Engineer: The target is a bacterial molybdopterin-guanine dinucleotide biosynthesis protein A like protein: MLKDITSVQPLENYQLHLKFEDNQEGVVDISQLIEFTGIFAPLQDLTYFNQVKLNPEWGTIYWENGADLDPDVLYCIVTNQIISTYEKASFR

The starting nanobody, numbered sequentially along its chain, is: EVQLVESGGGLVQPGGSLRLSCAASGYTFGIYIMGWYRQAPGKGREFVAAILYSGTAGYADSVKGRFTISRDNSKNTVYLQMNSLRAEDTAVYYCAAVSVSYSVSDYWGQGTQVTVSS

Computed backbone of the complex, before any changes:
């Protein structure tokens, strides 16, 4: 079940404050989730990391180079849910 | 494309231990949360444990204190140490790679059978 992100605000370091369509909100440390390689390598630069964007049509966050993060994964982390209810589509 | 192969399942007596392994191949990014799920006959798939890239782990309440998930990012392998096994742990155990990226697919292994029987 998808939960749209309605607000993203970069904080210090690699933290993002996120708000979701159901009014849940919290802070996620992105450096805990990813290795800064490949398409995510530029995100290691905090100036670039802080340029994160919200796609309001799809409720997703992304960076200009095409890096993105799955709002369902982020929702589970923000709400302290175990990924037991995760229903992400299996491929694109 | 990622492929996941589980191993280490088998028949064990109650109170025994097993260690499951999940070898991943073909992945190119450190963008996966690795997890174990299980499915007993006639039941739905149930979350068991997950581990973030950083090594932070989470567990279903039914296995806390008995099961330990770990990952070795240099070997692309995830482990599930299962101790104090009970009959209700009997299931097919699946390894999963859950992408943190919206545009990258998740992957599932074929499963390994664990049977706990006296």
């Amino acid at each position: 079940m998808l939960k749209d992100i309605t607000s993203v605000q970069p904080l210090e370091n690699y933290q993002l404050h996120l708000k979701f369509e159901d009014n849940q909100e919290g802070v996620v440390d992105i450096s805990q989730l990813i290795e800064f390689t490949g398409i995510f390598a530029p995100l290691q630069d905090l100036t670039y990391f802080n340029q994160v964007k919200l796609n309001p049509e799809w409720g997703t966050i992304y960076w200009e180079n095409g890096a993105d993060l799955d709002p369902d994964v982020l929702y589970c982390i923000v709400t302290n849910q175990i990924i037991s209810t995760y229903e992400k589509a299996s491929f694109r | 494309e990622v492929q996941l192969v589980e191993s280490g399942g088998g028949l064990v007596q109650p109170g025994g231990s097993l260690r499951l392994s999940c070898a991943a191949s073909g992945y190119t990014f450190g963008i996966y949360i690795m997890g174990w799920y299980r499915q007993a006959p006639g039941k739905g798939r149930e979350f068991v444990a997950a581990i973030l890239y950083s090594g932070t782990a989470g567990y279903a309440d039914s296995v806390k204190g008995r099961f330990t998930i770990s990952r070795d990012n240099s070997k692309n392998t995830v482990y599930l140490q299962m101790n104090s096994l009970r009959a209700e742990d009997t299931a097919v155990y699946y390894c999963a790679a859950v992408s943190v990226s919206y545009s990258v697919s998740d992957y599932w292994g074929q499963g390994t059978q664990v049977t706990v029987s006296s």

Analyst: All structures and binding effects discussed here are computed predictions rather than measurements.

Engineer: What does Tyr102Lys/Ser105Pro do in the binder's CDR3?

Analyst: It is strongly disfavored by the calculation. Tyr102 makes a backbone hydrogen bond to target Asp68 and rests against Asp70, while binder Ser105 has no stable contact. The variant cannot be placed reliably. Proline may distort the loop, but its effect is inseparable from the lysine's.

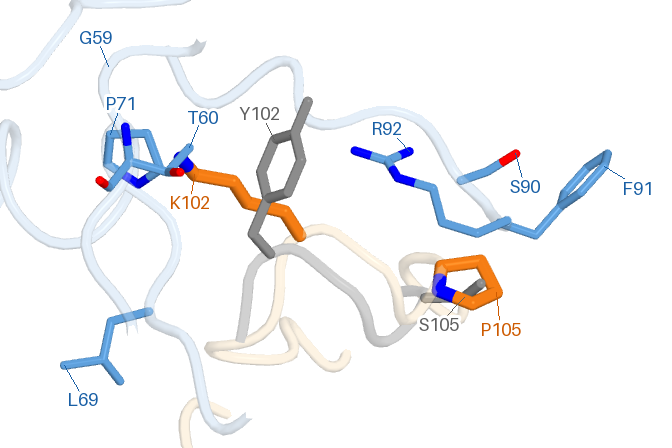
Tyr102Lys/Ser105Pro is overlaid on the earlier pose near target Thr60, Leu69 and Pro71, with old side chains gray, new ones orange and target residues blue. Only one of the repeated predictions is pictured each time, with dashes for its possible hydrogen bonds; some don't hold up in repeat predictions, and the text doesn't count them.

Engineer: And Ile33Val/Ser54Pro, in CDR1 and CDR2?

Analyst: That is expected to hurt. Binder position 33 trades target Ile83 for Tyr86, and position 54 loses its packing and hydrogen bonds with target Gln32. Proline's rigid backbone, lacking an amide hydrogen, probably suits that pairing poorly.

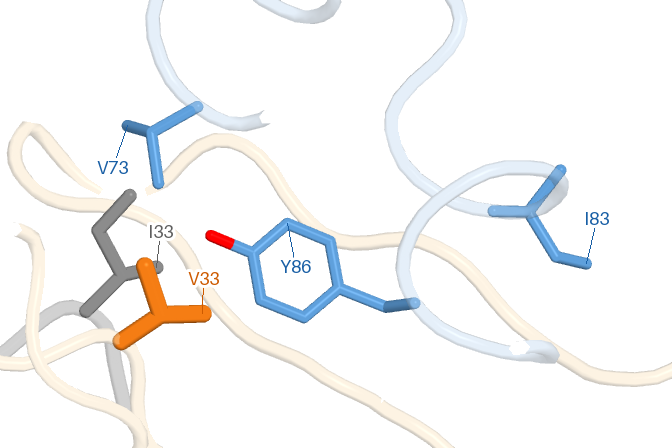
Ile33Val is shown with target Val73, Ile83 and Tyr86.

Engineer: How does Leu52Arg/Ser103Asp fare?

Analyst: It is predicted to diminish binding sharply, and no dependable pose emerges. Leu52 in CDR2 lies against target Leu33, and Ser103 in CDR3 hydrogen-bonds to target Asp68. A charge at the hydrophobic contact, or an acid beside an acid, could be responsible.

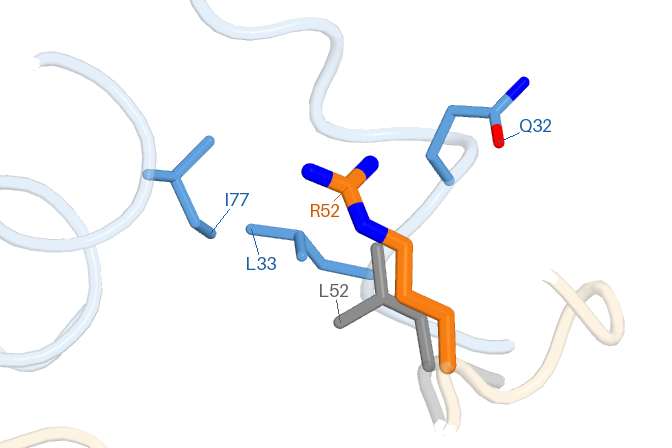
Leu52Arg is overlaid on the earlier pose beside target Gln32, Leu33 and Ile77.

Engineer: What about Ser101Asn/Tyr102His in CDR3?

Analyst: The calculation disfavors it. His102 keeps the tyrosine's contacts and adds target Pro71, but Asn101 leans on target Phe40 instead of hydrogen-bonding to Asp68. Losing that serine bond is a plausible cost.

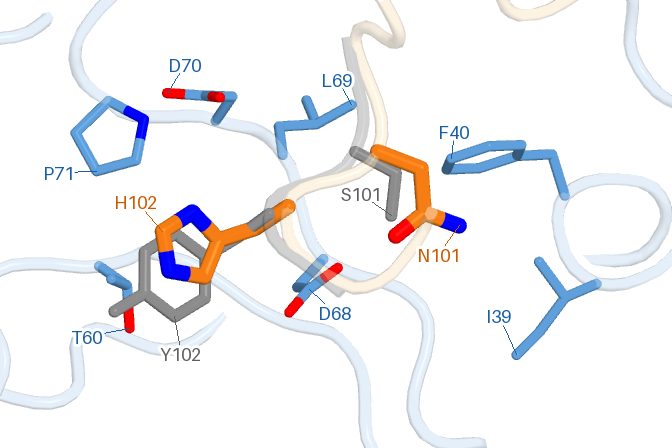
Ser101Asn/Tyr102His appears with target Phe40, Asp68, Asp70 and Pro71.

Engineer: What happens with Ile33Ser/Val100Ser?

Analyst: Predicted binding falls steeply. Binder Ile33 rests on target Ile83, while Val100 in CDR3 touches target Val73 and pairs its backbone with Asp70. With both serines the placement becomes uncertain, perhaps because small polar groups cannot cover these hydrophobic surfaces.

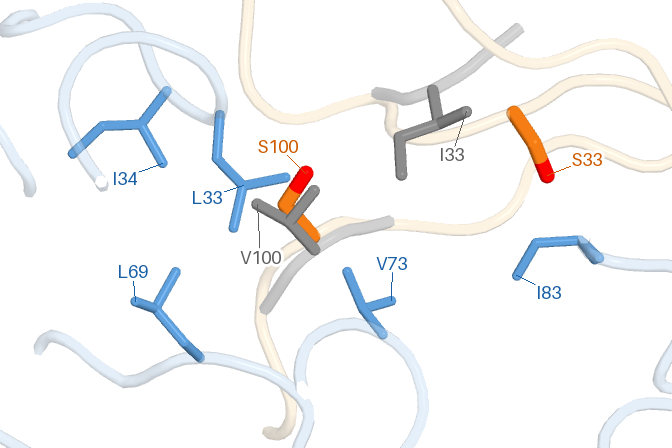
Ile33Ser/Val100Ser is shown with target Leu33, Val73 and Ile83.

Engineer: And Gly30Asn/Tyr53Phe?

Analyst: This pair is expected to hurt, leaving the starting design as the incumbent. In CDR2, Phe53 preserves the packing against target Ile34 and Glu35. In CDR1, Asn30 gains a hydrogen bond to target Thr37 but loses glycine's backbone pairing with Glu35, which may need a residue without a side chain.

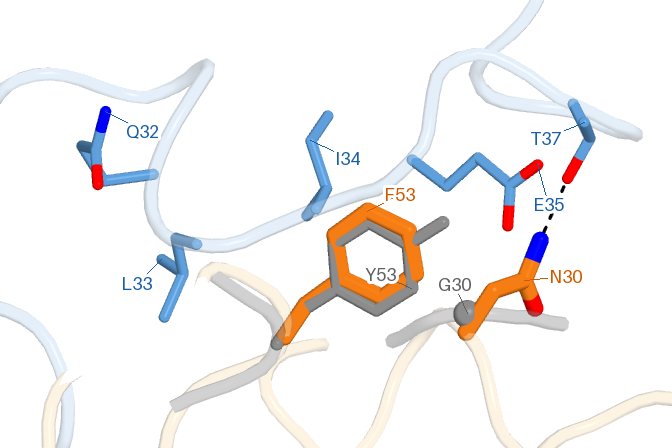
Gly30Asn/Tyr53Phe appears beside target Ile34, Glu35 and Thr37.

Engineer: What does Thr28Gln/Ser54Gly do?

Analyst: It is predicted to boost binding and becomes the incumbent. Thr28 in CDR1 has no lasting contact, whereas the longer glutamine reaches target Thr37 and hydrogen-bonds to it. Gly54 gives up serine's side-chain contacts with target Gln32 but keeps the backbone pairing. Binder Ile33 and Val100 also settle against target Leu33. Either substitution could supply the gain.

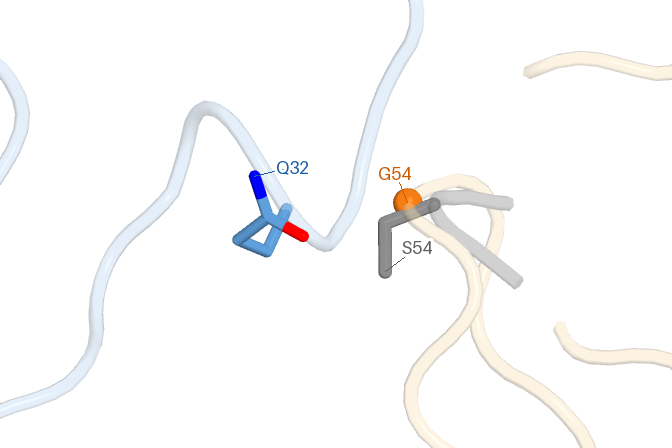
Ser54Gly is shown beside target Gln32.

Engineer: On that background, how does Tyr53Thr/Ser101Glu/Asp106Gly fare?

Analyst: The calculation disfavors it. The binder shifts, and Thr53 contacts target Leu33 instead of Ile34 and Glu35. Glu101 replaces a hydrogen bond to target Asp68 with a nearby negative charge, which probably repels it. In CDR3, Gly106 loses aspartate's salt bridge with target Lys88.

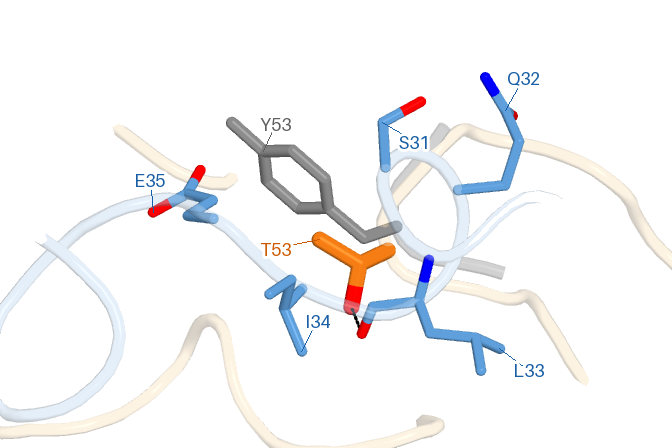
Tyr53Thr appears with target Leu33, Ile34 and Glu35.

Engineer: What about Val98Ile/Asp106Gly?

Analyst: This variant is expected to help, and both substitutions carry forward. Position 98 in CDR3 moves from target Lys88 to Ile83 and Tyr86, hydrophobic partners that may suit the larger isoleucine. Gly106 exchanges the salt bridge for backbone pairing with target Ser90, so that bridge appears dispensable here.

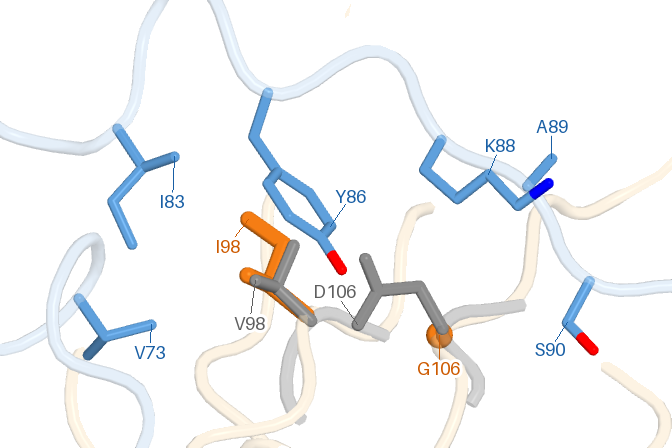
Val98Ile/Asp106Gly is shown with target Ile83, Tyr86, Lys88 and Ser90.

Engineer: And Tyr102Arg/Ser103Arg/Val104Met, all in CDR3?

Analyst: It is favored by the calculation and becomes the incumbent. Arg102 retains its backbone bond to target Asp68 and adds a salt bridge with Asp70, plus packing against Thr60 and Pro71. Arg103 loses serine's hydrogen bonds to target Asp68 but lies against it and bonds to the Gly66 backbone. Met104 grazes target Phe40, where valine has no stable contact. Positive charge plausibly suits this acidic patch, although no substitution is tested alone.

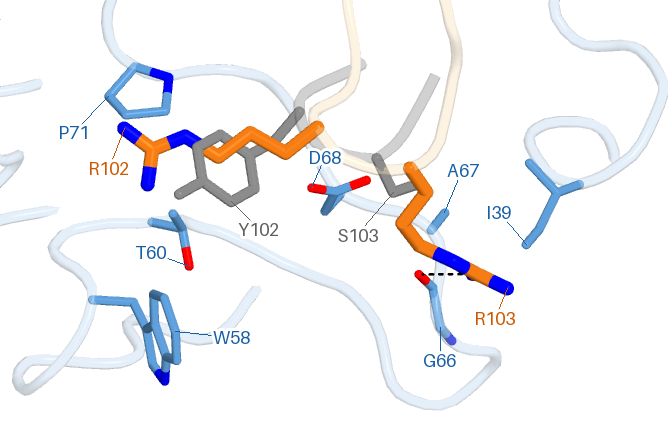
Tyr102Arg/Ser103Arg appears with target Thr60, Gly66, Asp68 and Pro71.

Engineer: What does Gly30Phe/Gly106Ser do?

Analyst: It is expected to hurt badly. Phe30 rests on target Glu35 and Thr37 but loses the backbone pairing with Glu35, as asparagine does. Binder Val100 also loses target Ile34 and Phe40. Position 106 makes only glancing contact in this comparison, before and after, so position 30 seems the likelier cause.

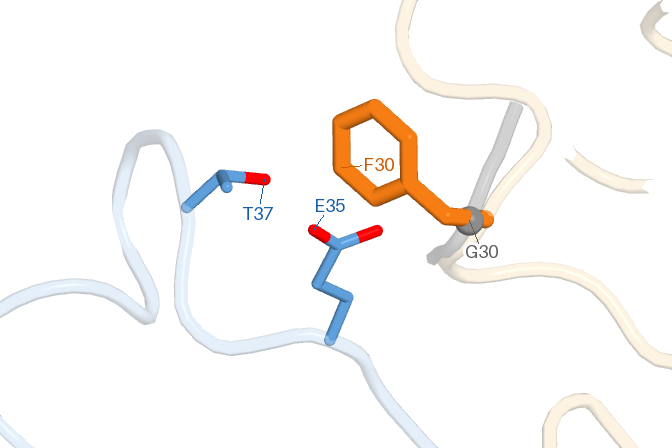
Gly30Phe is shown beside target Glu35 and Thr37.

Engineer: How about Ile31Leu/Ser99Asp, in CDR1 and CDR3?

Analyst: The calculation strongly disfavors it. Leu31 keeps target Phe40 and adds Ile34, while Asp99 loses serine's faint contact with target Val73 and Lys88. The binder moves, and its Ile98, Val100 and Ser101 each lose an interaction. That wider CDR3 disturbance may matter more than the local changes.

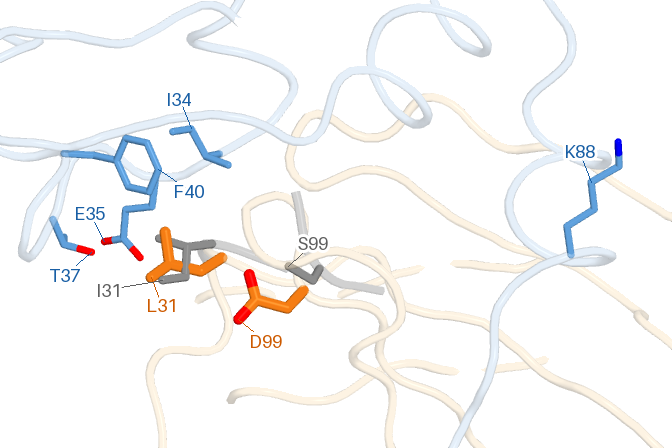
Ile31Leu/Ser99Asp appears with target Ile34, Phe40 and Lys88.

Engineer: And Tyr53Lys/Tyr59Arg/Arg103Thr?

Analyst: That is predicted to diminish binding. Lys53 keeps the packing against target Ile34 and Glu35 and bonds to the Ser31 backbone. Position 59 in CDR2 only brushes target Ile82 either way. Thr103 loses the bond to target Gly66 and most contact with Asp68, while binder Arg102 loses its backbone bond. A looser hold on the acidic patch could explain the result.

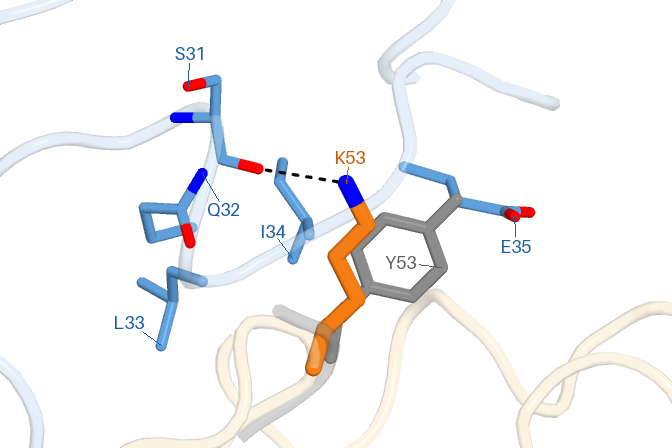
Tyr53Lys is shown with target Ser31, Gln32, Ile34 and Glu35.

Engineer: What happens with Tyr59Val/Val100Leu/Ser101Lys?

Analyst: Expected binding drops sharply, and the variant has no trustworthy placement. Tyr59 is peripheral, but Val100 nestles among target Leu33, Ile34, Phe40 and Leu69, and binder Ser101 hydrogen-bonds to target Asp68. Larger side chains may crowd this region, even though lysine's charge complements the aspartate.

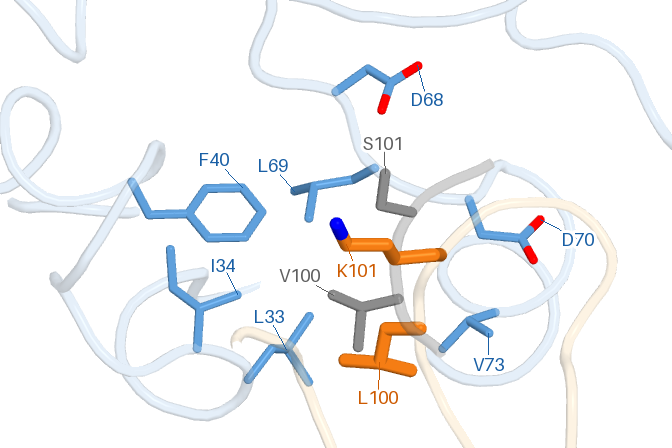
Val100Leu/Ser101Lys appears with target Leu33, Ile34, Phe40, Asp68 and Leu69.

Engineer: How does Ile31Thr/Leu52Ile fare?

Analyst: It is predicted to boost binding and becomes the incumbent. Thr31 maintains the contact with target Phe40. Ile52 sits against target Gln32 and Leu33, which leucine by now only skims. Branching nearer the backbone may improve that fit, though the threonine could contribute too.

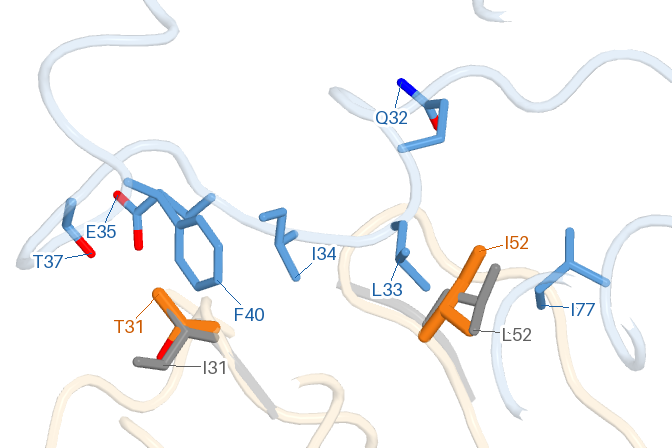
Ile31Thr/Leu52Ile is shown with target Gln32, Leu33 and Phe40.

Engineer: What about Tyr53Lys/Val100Ile?

Analyst: It is heavily disfavored by the calculation. Lys53 bonds to the backbones of target Ser31 and Ile34 but loses tyrosine's backbone pairing with Leu33. Ile100 gains target Leu33 and Val73 while losing Phe40. Binder Gln28 and Gly30 lose their hydrogen bonds too, suggesting that the new contacts come at the expense of more useful ones.

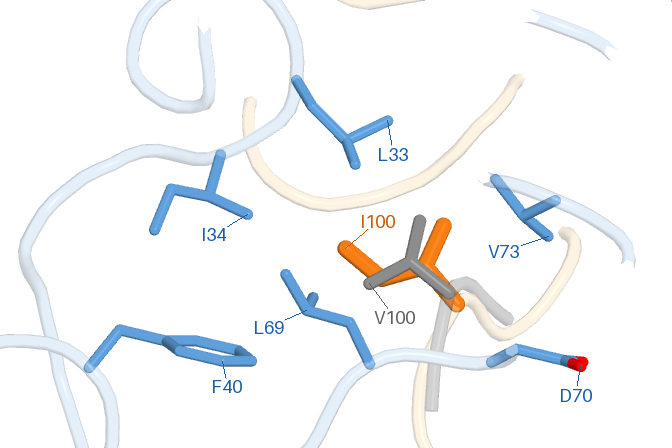
Val100Ile appears among target Leu33, Ile34, Phe40, Leu69 and Val73.

Engineer: And Ile52Asn/Ile98Trp?

Analyst: That pair is expected to hurt greatly, and its pose is unresolved. Ile52 lies against target Gln32 and Leu33, whereas binder Ile98 now only grazes target Ile83. Asparagine may be too polar for the first site, or tryptophan too bulky for the second.

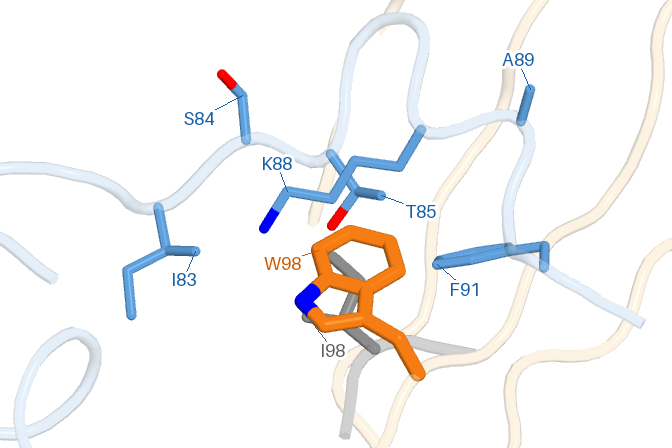
Ile98Trp is shown with target Ile83, Thr85, Lys88 and Phe91.

Engineer: Which design is best overall?

Analyst: The one carrying Thr28Gln/Ile31Thr/Leu52Ile/Ser54Gly/Val98Ile/Tyr102Arg/Ser103Arg/Val104Met/Asp106Gly. The calculation favors it far above the start and models its interface confidently. Its sequence is: EVQLVESGGGLVQPGGSLRLSCAASGYQFGTYIMGWYRQAPGKGREFVAAIIYGGTAGYADSVKGRFTISRDNSKNTVYLQMNSLRAEDTAVYYCAAISVSRRMSGYWGQGTQVTVSS

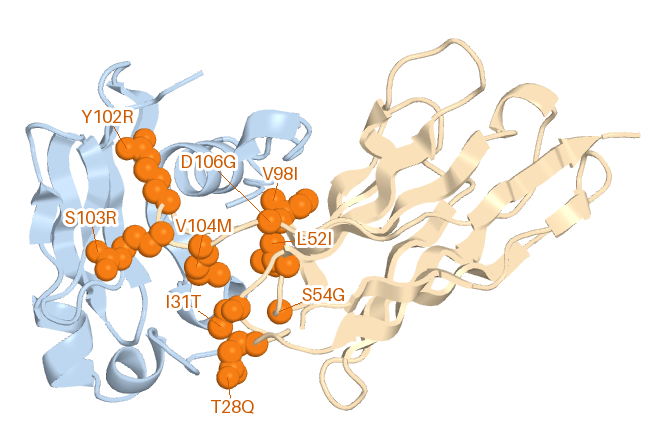
The whole final complex is shown with the target pale blue, the binder pale orange and side chains that differ from the start as orange spheres.

Engineer: What does this target want from a binder?

Analyst: The predictions favor backbone pairing with target Gln32, Leu33 and Glu35, supplied by binder Gly54, Tyr53 and Gly30, with Gln28 reaching target Thr37. They favor compact branched side chains on the hydrophobic surface: binder Val100 against target Ile34, Phe40 and Leu69, binder Ile33 and Ile52 against target Leu33, and binder Thr31 against target Phe40. Beside target Asp68 and Asp70, they favor a small hydrogen-bonding serine at binder position 101 and arginines at 102 and 103. Framework residues Arg45, Phe47 and Trp108, all untested, cover target Ile82, Ile83 and Tyr86.

The calculation disfavors variants with a side chain at binder position 30, proline at 54, polar residues at 52, replacements for Tyr53 or Val100, larger residues at 101, or acids at 99, 101 or 103. Because every variant combines substitutions, these single-position preferences remain inferences.